The target is a sequence from the bacterial protein export ATPase SecA.

Target sequence: MTIVYQQESSFKLDEMLALYRASGINRPLDDSARMAIMLASSNLLIGARLDGNLVGLARCLTDKAYVVYICDLLVDKAYQQQGIGKALLSAVQQATGPQVQQLLRSAPSAMQYYPAVGFTAIDNAFHIQRQC

Starting nanobody, numbered sequentially along the chain: QVQLQESGGGLVQAGGSLRLSCAASGTTFSIFIMGWYRQAPGKEREFVAAIGLIGSTDYADSVKGRFTISRDNAKNTVYLQMNSLKPEDTAVYYCAVKTISIRSGGDLYYWGQGTQVTVSS

The predicted pose of the binder on its target:
Amino acid sequence: MTIVYQQESSFKLDEMLALYRASGINRPLDDSARMAIMLASSNLLIGARLDGNLVGLARCLTDKAYVVYICDLLVDKAYQQQGIGKALLSAVQQATGPQVQQLLRSAPSAMQYYPAVGFTAIDNAFHIQRQC
Amino acid sequence: QVQLQESGGGLVQAGGSLRLSCAASGTTFSIFIMGWYRQAPGKEREFVAAIGLIGSTDYADSVKGRFTISRDNAKNTVYLQMNSLKPEDTAVYYCAVKTISIRSGGDLYYWGQGTQVTVSS
């Protein structure tokens, strides 16, 4: 199976939303205008493509110097557990270099995944809940 | 298959400058990091500088302030501007790139054949 990993300037909204649905990630997928803004505001996008079909992505915000926040890391359920997520994370690390911290929030179901691929849990993060 | 083509090496007097170039070709996938390593006779290959796809840079301490790495993503080409050269900078300089294997999803490295830089005192 041949997966091409590449930086993408953007995604077609329909293909992105189809992947979000196929991955099972909890995002406001029925609000296409909000999803379009989220996509347009991201300045590092890595796609994983099988025969041109988008099967995984990493959507990131970065200052290019100190931190990259991995907003979404997703893989189509049909292709999960085949190393695609790990390769996307490696692509983000390679693209940003050793001076840039990679930061994310794990879904509850992935709490064991991120340490296994090299992340360290931290206990000093704080948030204010979104109202919607 | 990535192919790397280096240029710009040569002989220069101490205090002088050289600019190395390395063009990568033969791929439809992204090259996420490009960089330079060097190897002096009888020594291990050592890191010089690297630049990520989005422009973040890293430098070995011995070259900071004297060398500047840059890349042109449209040409898949990395550059090393070497200023204030010292005899200790004499080495074969290797272009190196890192990407993601389309077959395994693992990290994959490619190396150039090297270009000689000789700094005379």

All structures here are computed, and every effect on binding is a call based on how a prediction scores the interface, not a measurement.

The first mutant changes the nanobody's Phe29 to Met in CDR1, where the ring only grazes the target's Val4 and Tyr5. It comes out behind the starting design in the prediction. No reliable pose emerges, and such light contacts do little to explain the drop, so the start remains the running best.

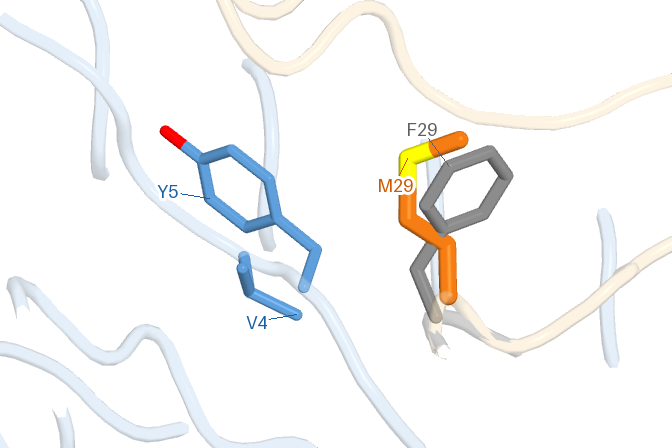
Phe29 to Met beside the target's Val4 and Tyr5, with the old side chain gray, the new one orange and target residues blue. Dashes in these pictures mark polar contacts in a single prediction; the description keeps to bonds found in a majority of the models.

In CDR3, Lys98 rests against the target's Gln94, and the substitution is Lys98 to Leu. Computed binding goes down sharply, and the nanobody can't be placed with confidence. Leucine keeps some hydrocarbon surface but is shorter, branched and uncharged, so lysine's flexible reach or polar tip may matter beside this glutamine.

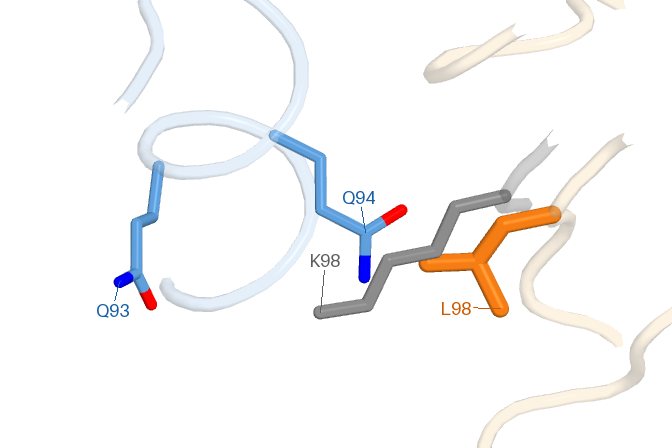
Lys98 to Leu, with the target's Gln93 and Gln94.

Next is Ser30 to Gly in CDR1. The serine lies against the target's Gln6 and hydrogen bonds to the backbone of Gln7. The modelled interaction gets weaker, and the docking becomes uncertain. Glycine has no hydroxyl and makes a loop more flexible, either of which could loosen the hold on this target strand.

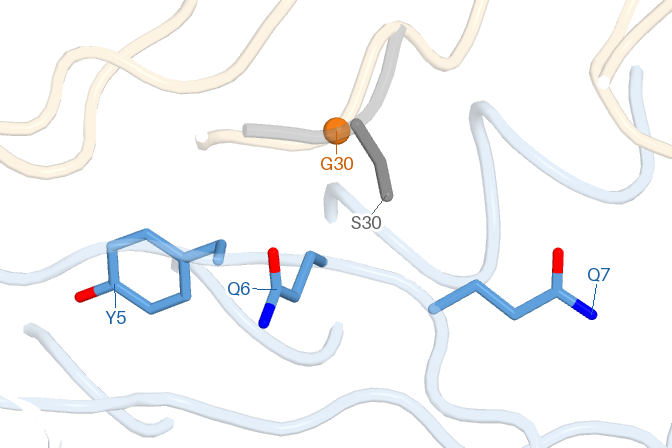
Ser30 to Gly alongside target residues Tyr5, Gln6 and Gln7.

Gly105 to Asp alters a CDR3 residue that just brushes the target's Tyr5 and Ala87. This is expected to reduce affinity a great deal, and no dependable complex is predicted. Aspartate may put bulk and charge where there is little room, or the loop may need a backbone shape that favors glycine.

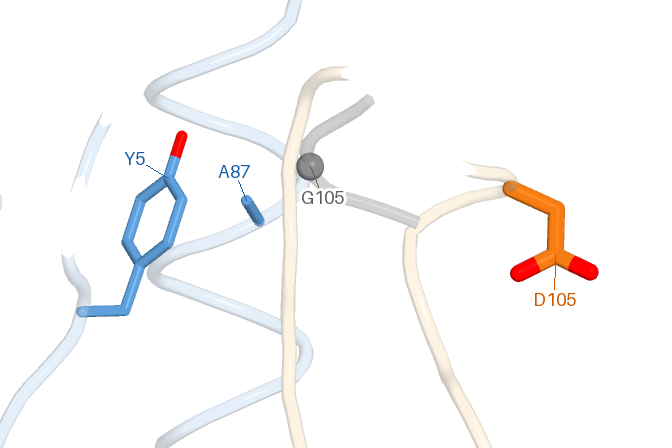
Gly105 to Asp, laid onto the earlier design's pose near the target's Tyr5 and Ala87.

One mutant combines Ile33 to Thr in CDR1 with Ser56 to Asn in CDR2. Ile33 makes only glancing contact with the target's Gln94, while Ser56 hydrogen bonds to the backbone of its Thr96. The pair comes out ahead in the prediction and becomes the running best.

Thr33 now hydrogen bonds to the backbone of Gln94, and Asn56 keeps the bond to Thr96. Elsewhere, the nanobody's Ile54 gains contact with the target's Leu44, and its Asp58 bonds to the target's Gln99. Threonine is branched like isoleucine but carries a hydroxyl, which plausibly suits the exposed backbone near a helix end. Still, the substitutions arrive together, so neither can be given the credit.

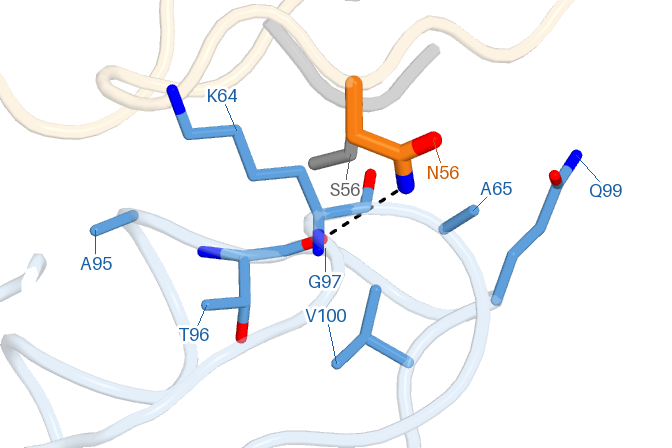
Ser56 to Asn amid target residues including Lys64, Ala95, Thr96, Gly97 and Gln99.

Phe32 to Ile changes a CDR1 residue with a broad footprint on the target: Tyr5, Gln6 and Ile46 on the strands, and Ala91, Gln94 and Ala95 on the helix. Computed binding falls far below the running best, with no trustworthy pose. Isoleucine is also hydrophobic, so the likely problem is shape, since a short branched chain can't span that space as a flat ring does.

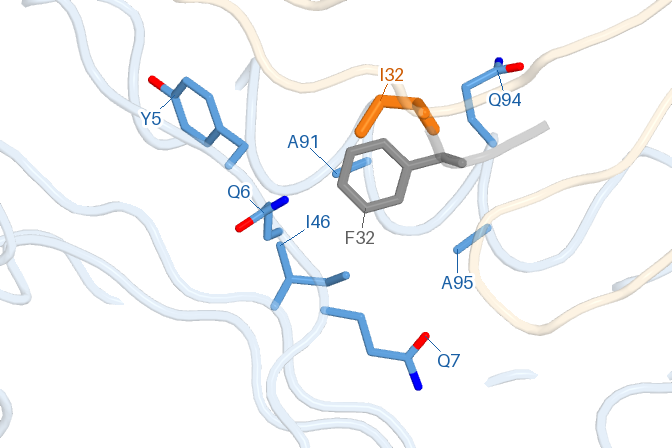
Phe32 to Ile among the target's Tyr5, Gln6, Ile46, Ala91, Gln94 and Ala95.

Ser101 in CDR3 has only marginal contact with the target's Ile3 and Tyr5. With Ser101 to Lys, the modelled interaction gets much weaker and the binding mode is unresolved. The contacts don't explain this, though a long charged residue might disturb the loop between the nanobody's Ile100 and Ile102, both of which lean on the target.

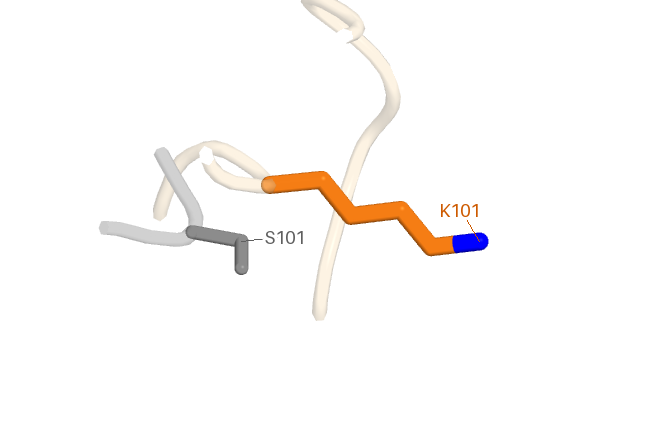
Ser101 to Lys, with no target residue close enough to be drawn.

In CDR2, Ile54 sits against the target's Leu44, Lys64 and Thr96 and forms a main-chain hydrogen bond with Ala95. Ile54 to Lys comes out far behind in the prediction, without a convincing pose. It trades a compact hydrophobic group for a positive charge beside the target's own Lys64, so poorer packing and repulsion are both plausible.

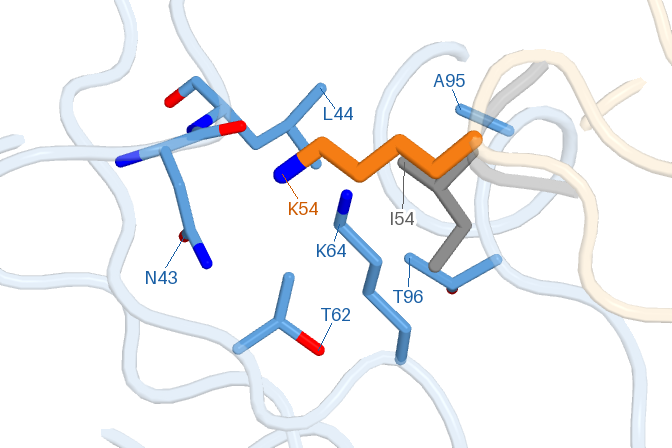
Ile54 to Lys, laid onto the earlier design's pose by the target's Leu44, Thr62, Lys64, Ala95 and Thr96.

Gly105 to Lys returns to the CDR3 glycine that skims the target's Tyr5 and Ala87. A large reduction in affinity is expected, and again the nanobody finds no clear placement. Since opposite charges fare alike here, a need for space or for glycine's backbone freedom is a better guess than a charge preference.

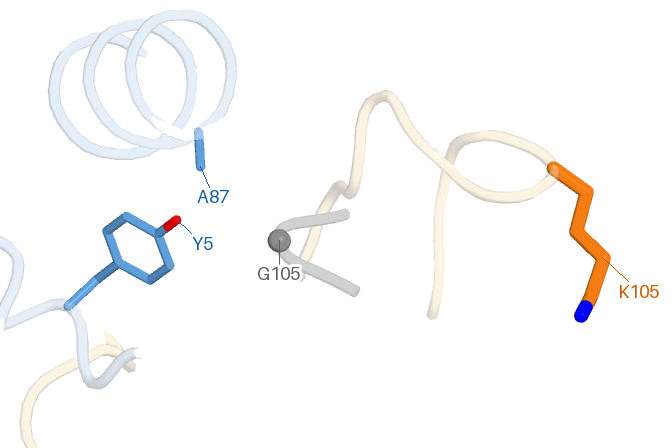
Gly105 to Lys, laid onto the earlier design's pose next to the target's Tyr5 and Ala87.

Gly52 in CDR2 is only faintly in touch with the target's Gln94 and Ala95, and the substitution is Gly52 to Tyr. Computed binding goes up, making this the running best. The new ring lies against Thr96, Gly97 and Pro98, where the target's helix runs into a loop. Glycine and proline offer a good surface for an aromatic face, and covering it seems to outweigh the contacts that the nanobody's Phe32 loses with the target's Tyr5 and Gln6.

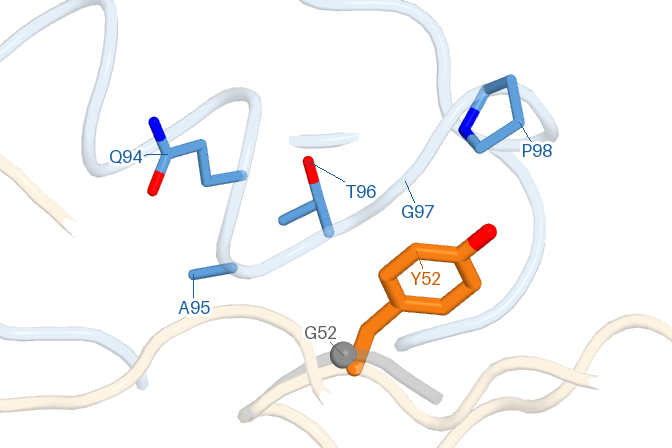
Gly52 to Tyr along the target stretch from Gln94 to Pro98.

Phe32 to Tyr adds a hydroxyl to the nanobody ring that now nestles against the target's Ile46, Ala91, Gln94 and Ala95. The mutant lands well behind the running best in the prediction.

Tyr32 keeps the helix contacts and hydrogen bonds to the backbone of the target's Tyr5, but no longer reaches Ile46. The nanobody also loses backbone hydrogen bonds from Ser30 to the target's Tyr5, from Thr99 to Gln94 and from Ile102 to Ile3. Accommodating the hydroxyl probably shifts the loops, so the new bond costs more than it brings.

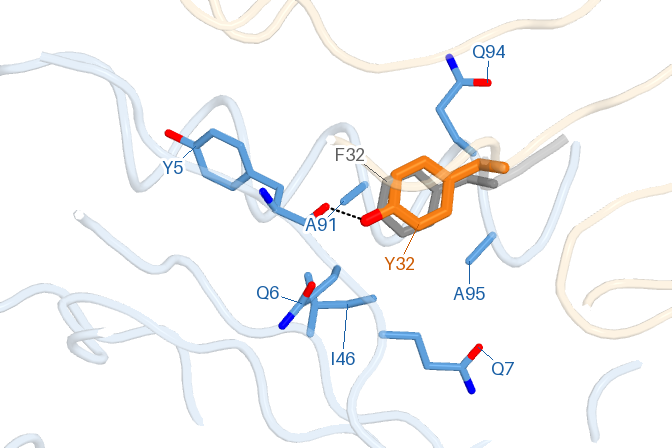
Phe32 to Tyr, with the target's Tyr5, Ile46, Ala91, Gln94 and Ala95.

Phe29 to Leu revisits the CDR1 ring that lightly touches the target's Val4 and Tyr5. The modelled interaction weakens greatly. Leu29 only grazes Val4, and although the nanobody's Thr57 gains a backbone bond to the target's Gln99, Ser30 loses its main-chain bond to Tyr5 and Phe32 loses Ile46. Position 29 may therefore influence how the rest of CDR1 is seated, with neither leucine nor methionine standing in for the ring.

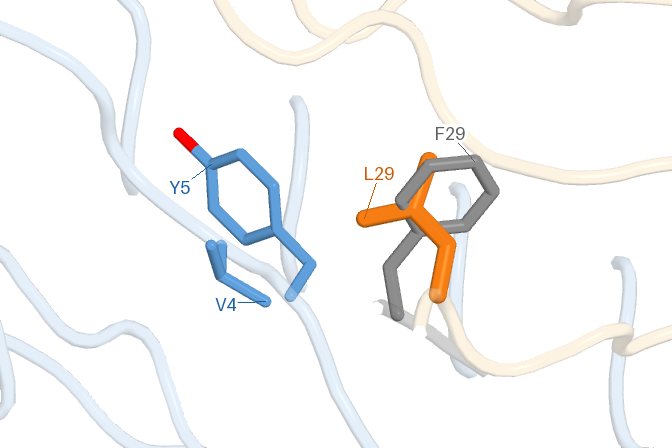
Phe29 to Leu near the target's Val4 and Tyr5.

The nanobody's Tyr52 covers the target's Thr96, Gly97 and Pro98, and the next mutant carries Tyr52 to Asn. Computed binding goes down steeply, and the pose can't be trusted. With both glycine and asparagine behind tyrosine, the broad ring is probably what this patch favors.

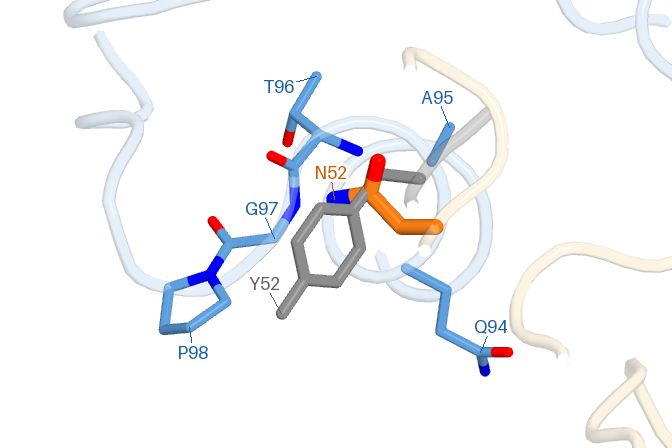
Tyr52 to Asn beside target residues Gln94 through Pro98.

Phe29 to Ser puts a small polar residue in place of the CDR1 ring, with its slight contact to the target's Val4 and Tyr5. This is expected to enhance affinity, and it becomes the running best. Ser29 sits against Tyr5 and hydrogen bonds to its backbone. The side chains of phenylalanine, methionine and leucine can't make such a bond, which suggests that this strand edge favors a small polar partner over a greasy one.

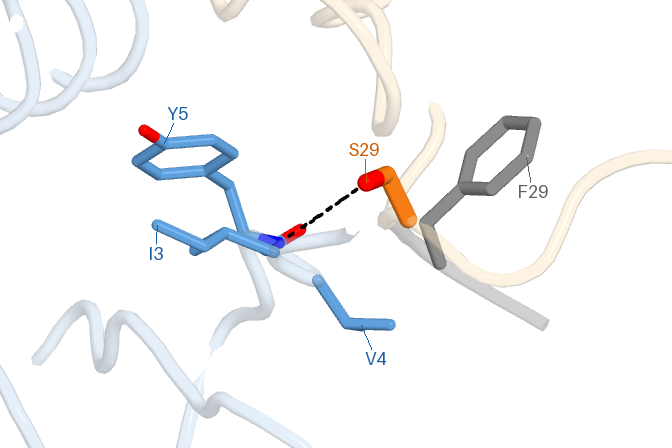
Phe29 to Ser, with the target's Ile3, Val4 and Tyr5.

Another mutant pairs Ser30 to Trp in CDR1 with Ile54 to Phe in CDR2. Ser30 touches the target's Gln6 and bonds to the backbone at Tyr5 and Gln7. Ile54 fits against the target's Leu44, Thr62, Lys64 and Thr96, with a main-chain bond to Ala95. The prediction puts the pair far behind and offers no secure pose. Both substitutions enlarge residues that are already snug, and tryptophan also removes the serine hydroxyl, but either change or both could be responsible.

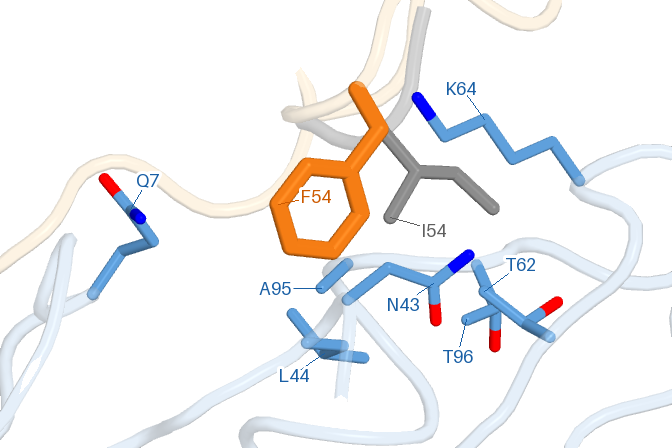
Ile54 to Phe, laid onto the earlier design's pose among the target's Leu44, Thr62, Lys64, Ala95 and Thr96.

Within CDR3, Lys98 to Tyr comes with Ile100 to Leu. Lys98 leans on the target's Gln94, and Ile100 on its Tyr5, Ser90 and Ala91. The modelled interaction gets considerably weaker.

Tyr98 stays on Gln94 and adds a hydrogen bond to Ser90, while Leu100 keeps Tyr5 and Ala91 but swaps Ser90 for Ala87. The nanobody's Thr33 also gains a bond to Gln94. However, its Thr99 loses the backbone bond to Gln94, and its Ile102 loses both the main-chain bond to the target's Ile3 and contact with Val4. CDR3 seems to slip out of position, though the blame can't be divided between the substitutions.

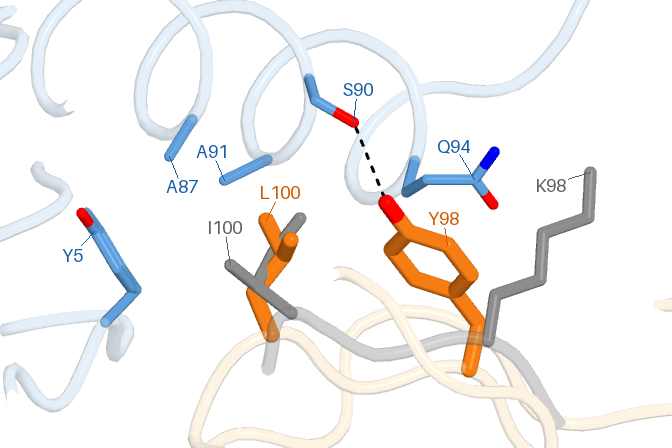
Lys98 to Tyr and Ile100 to Leu, with the target's Tyr5, Ala87, Ser90, Ala91 and Gln94.

In the running best, the nanobody's Phe32 contacts the target's Tyr5, Ile46, Ala91, Gln94 and Ala95. Phe32 to Thr is expected to reduce affinity severely, and it yields no credible docking. Threonine is presumably too small and polar for this largely hydrophobic site. Taken with isoleucine and tyrosine, it points to a need for an aromatic ring without a polar tip.

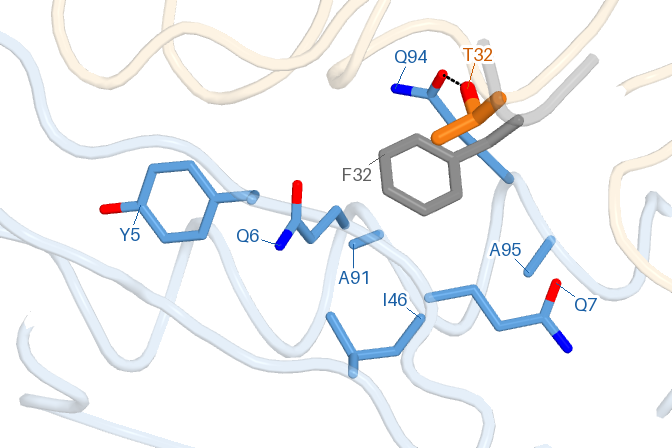
Phe32 to Thr, surrounded by the target's Tyr5, Ile46, Ala91, Gln94 and Ala95.

Thr33 to Tyr in CDR1 is combined with Thr99 to Ser in CDR3. Thr33 hydrogen bonds to the backbone of the target's Gln94, and Thr99 bonds to the same residue through its own backbone. Computed binding goes down by a wide margin.

Ser99 keeps its bond, but Tyr33 hardly meets Gln94. The nanobody's Phe32, Ile54 and Ile100 pick up contacts with the target's Gln6, Ala95 and Ala87, respectively. Against that, its Asp58 loses the bond to Gln99, Ile100 leaves Ser90, and Ile102 loses the main-chain bond to Ile3. The extra packing apparently can't offset the lost hydrogen bonds, although neither substitution is tested alone.

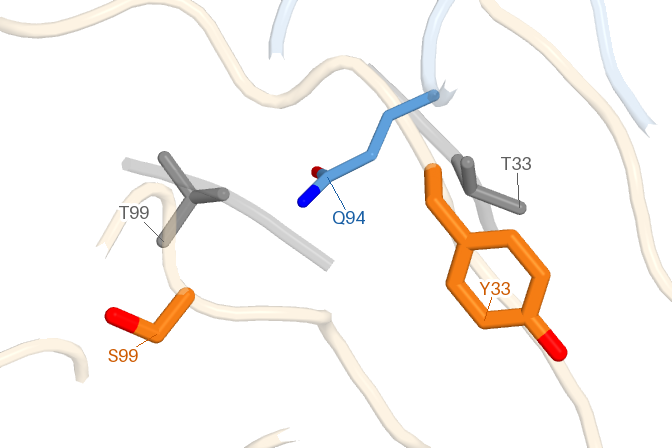
Thr33 to Tyr and Thr99 to Ser around the target's Gln94.

The best design overall carries Phe29 to Ser, Ile33 to Thr, Gly52 to Tyr and Ser56 to Asn. It comes out far ahead of the start in the prediction, with a confidently modelled interface.

Final sequence: QVQLQESGGGLVQAGGSLRLSCAASGTTSSIFTMGWYRQAPGKEREFVAAIYLIGNTDYADSVKGRFTISRDNAKNTVYLQMNSLKPEDTAVYYCAVKTISIRSGGDLYYWGQGTQVTVSS

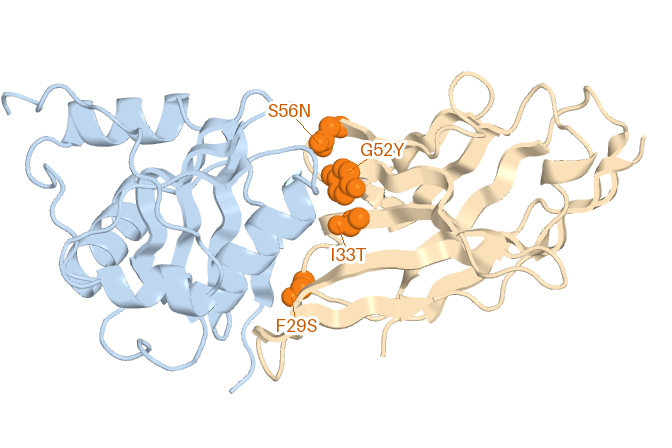
The final complex, with the target pale blue, the nanobody pale orange and the side chains that differ from the start as orange spheres.

For this target, the predictions favor hydrogen bonds to exposed backbone, arranged around well-fitted hydrophobic side chains. Along the target's strand from Ile3 to Gln7, that means small hydroxyl residues at nanobody positions 29 and 30, plus the main-chain bond from Ile102. Between the strands and the helix, it means phenylalanine at nanobody position 32, with Ile100 also resting on the helix.

Around the target's helix end and following loop, the favored nanobody has an aromatic ring at 52, a compact hydrophobic residue at 54 and a lysine at 98. Its Leu53, Asp58, Thr99 and Asp107 supply further hydrogen bonds, and Thr33 and Asn56 are favored as a pair.

The predictions argue against replacing the nanobody's Phe32, using methionine or leucine at 29, removing the side chain at 30, or placing a charged residue at 105 or a lysine at 54 or 101. They also disfavor substitutions that gain a local contact while breaking the backbone bonds that hold CDR1 and CDR3 against the target.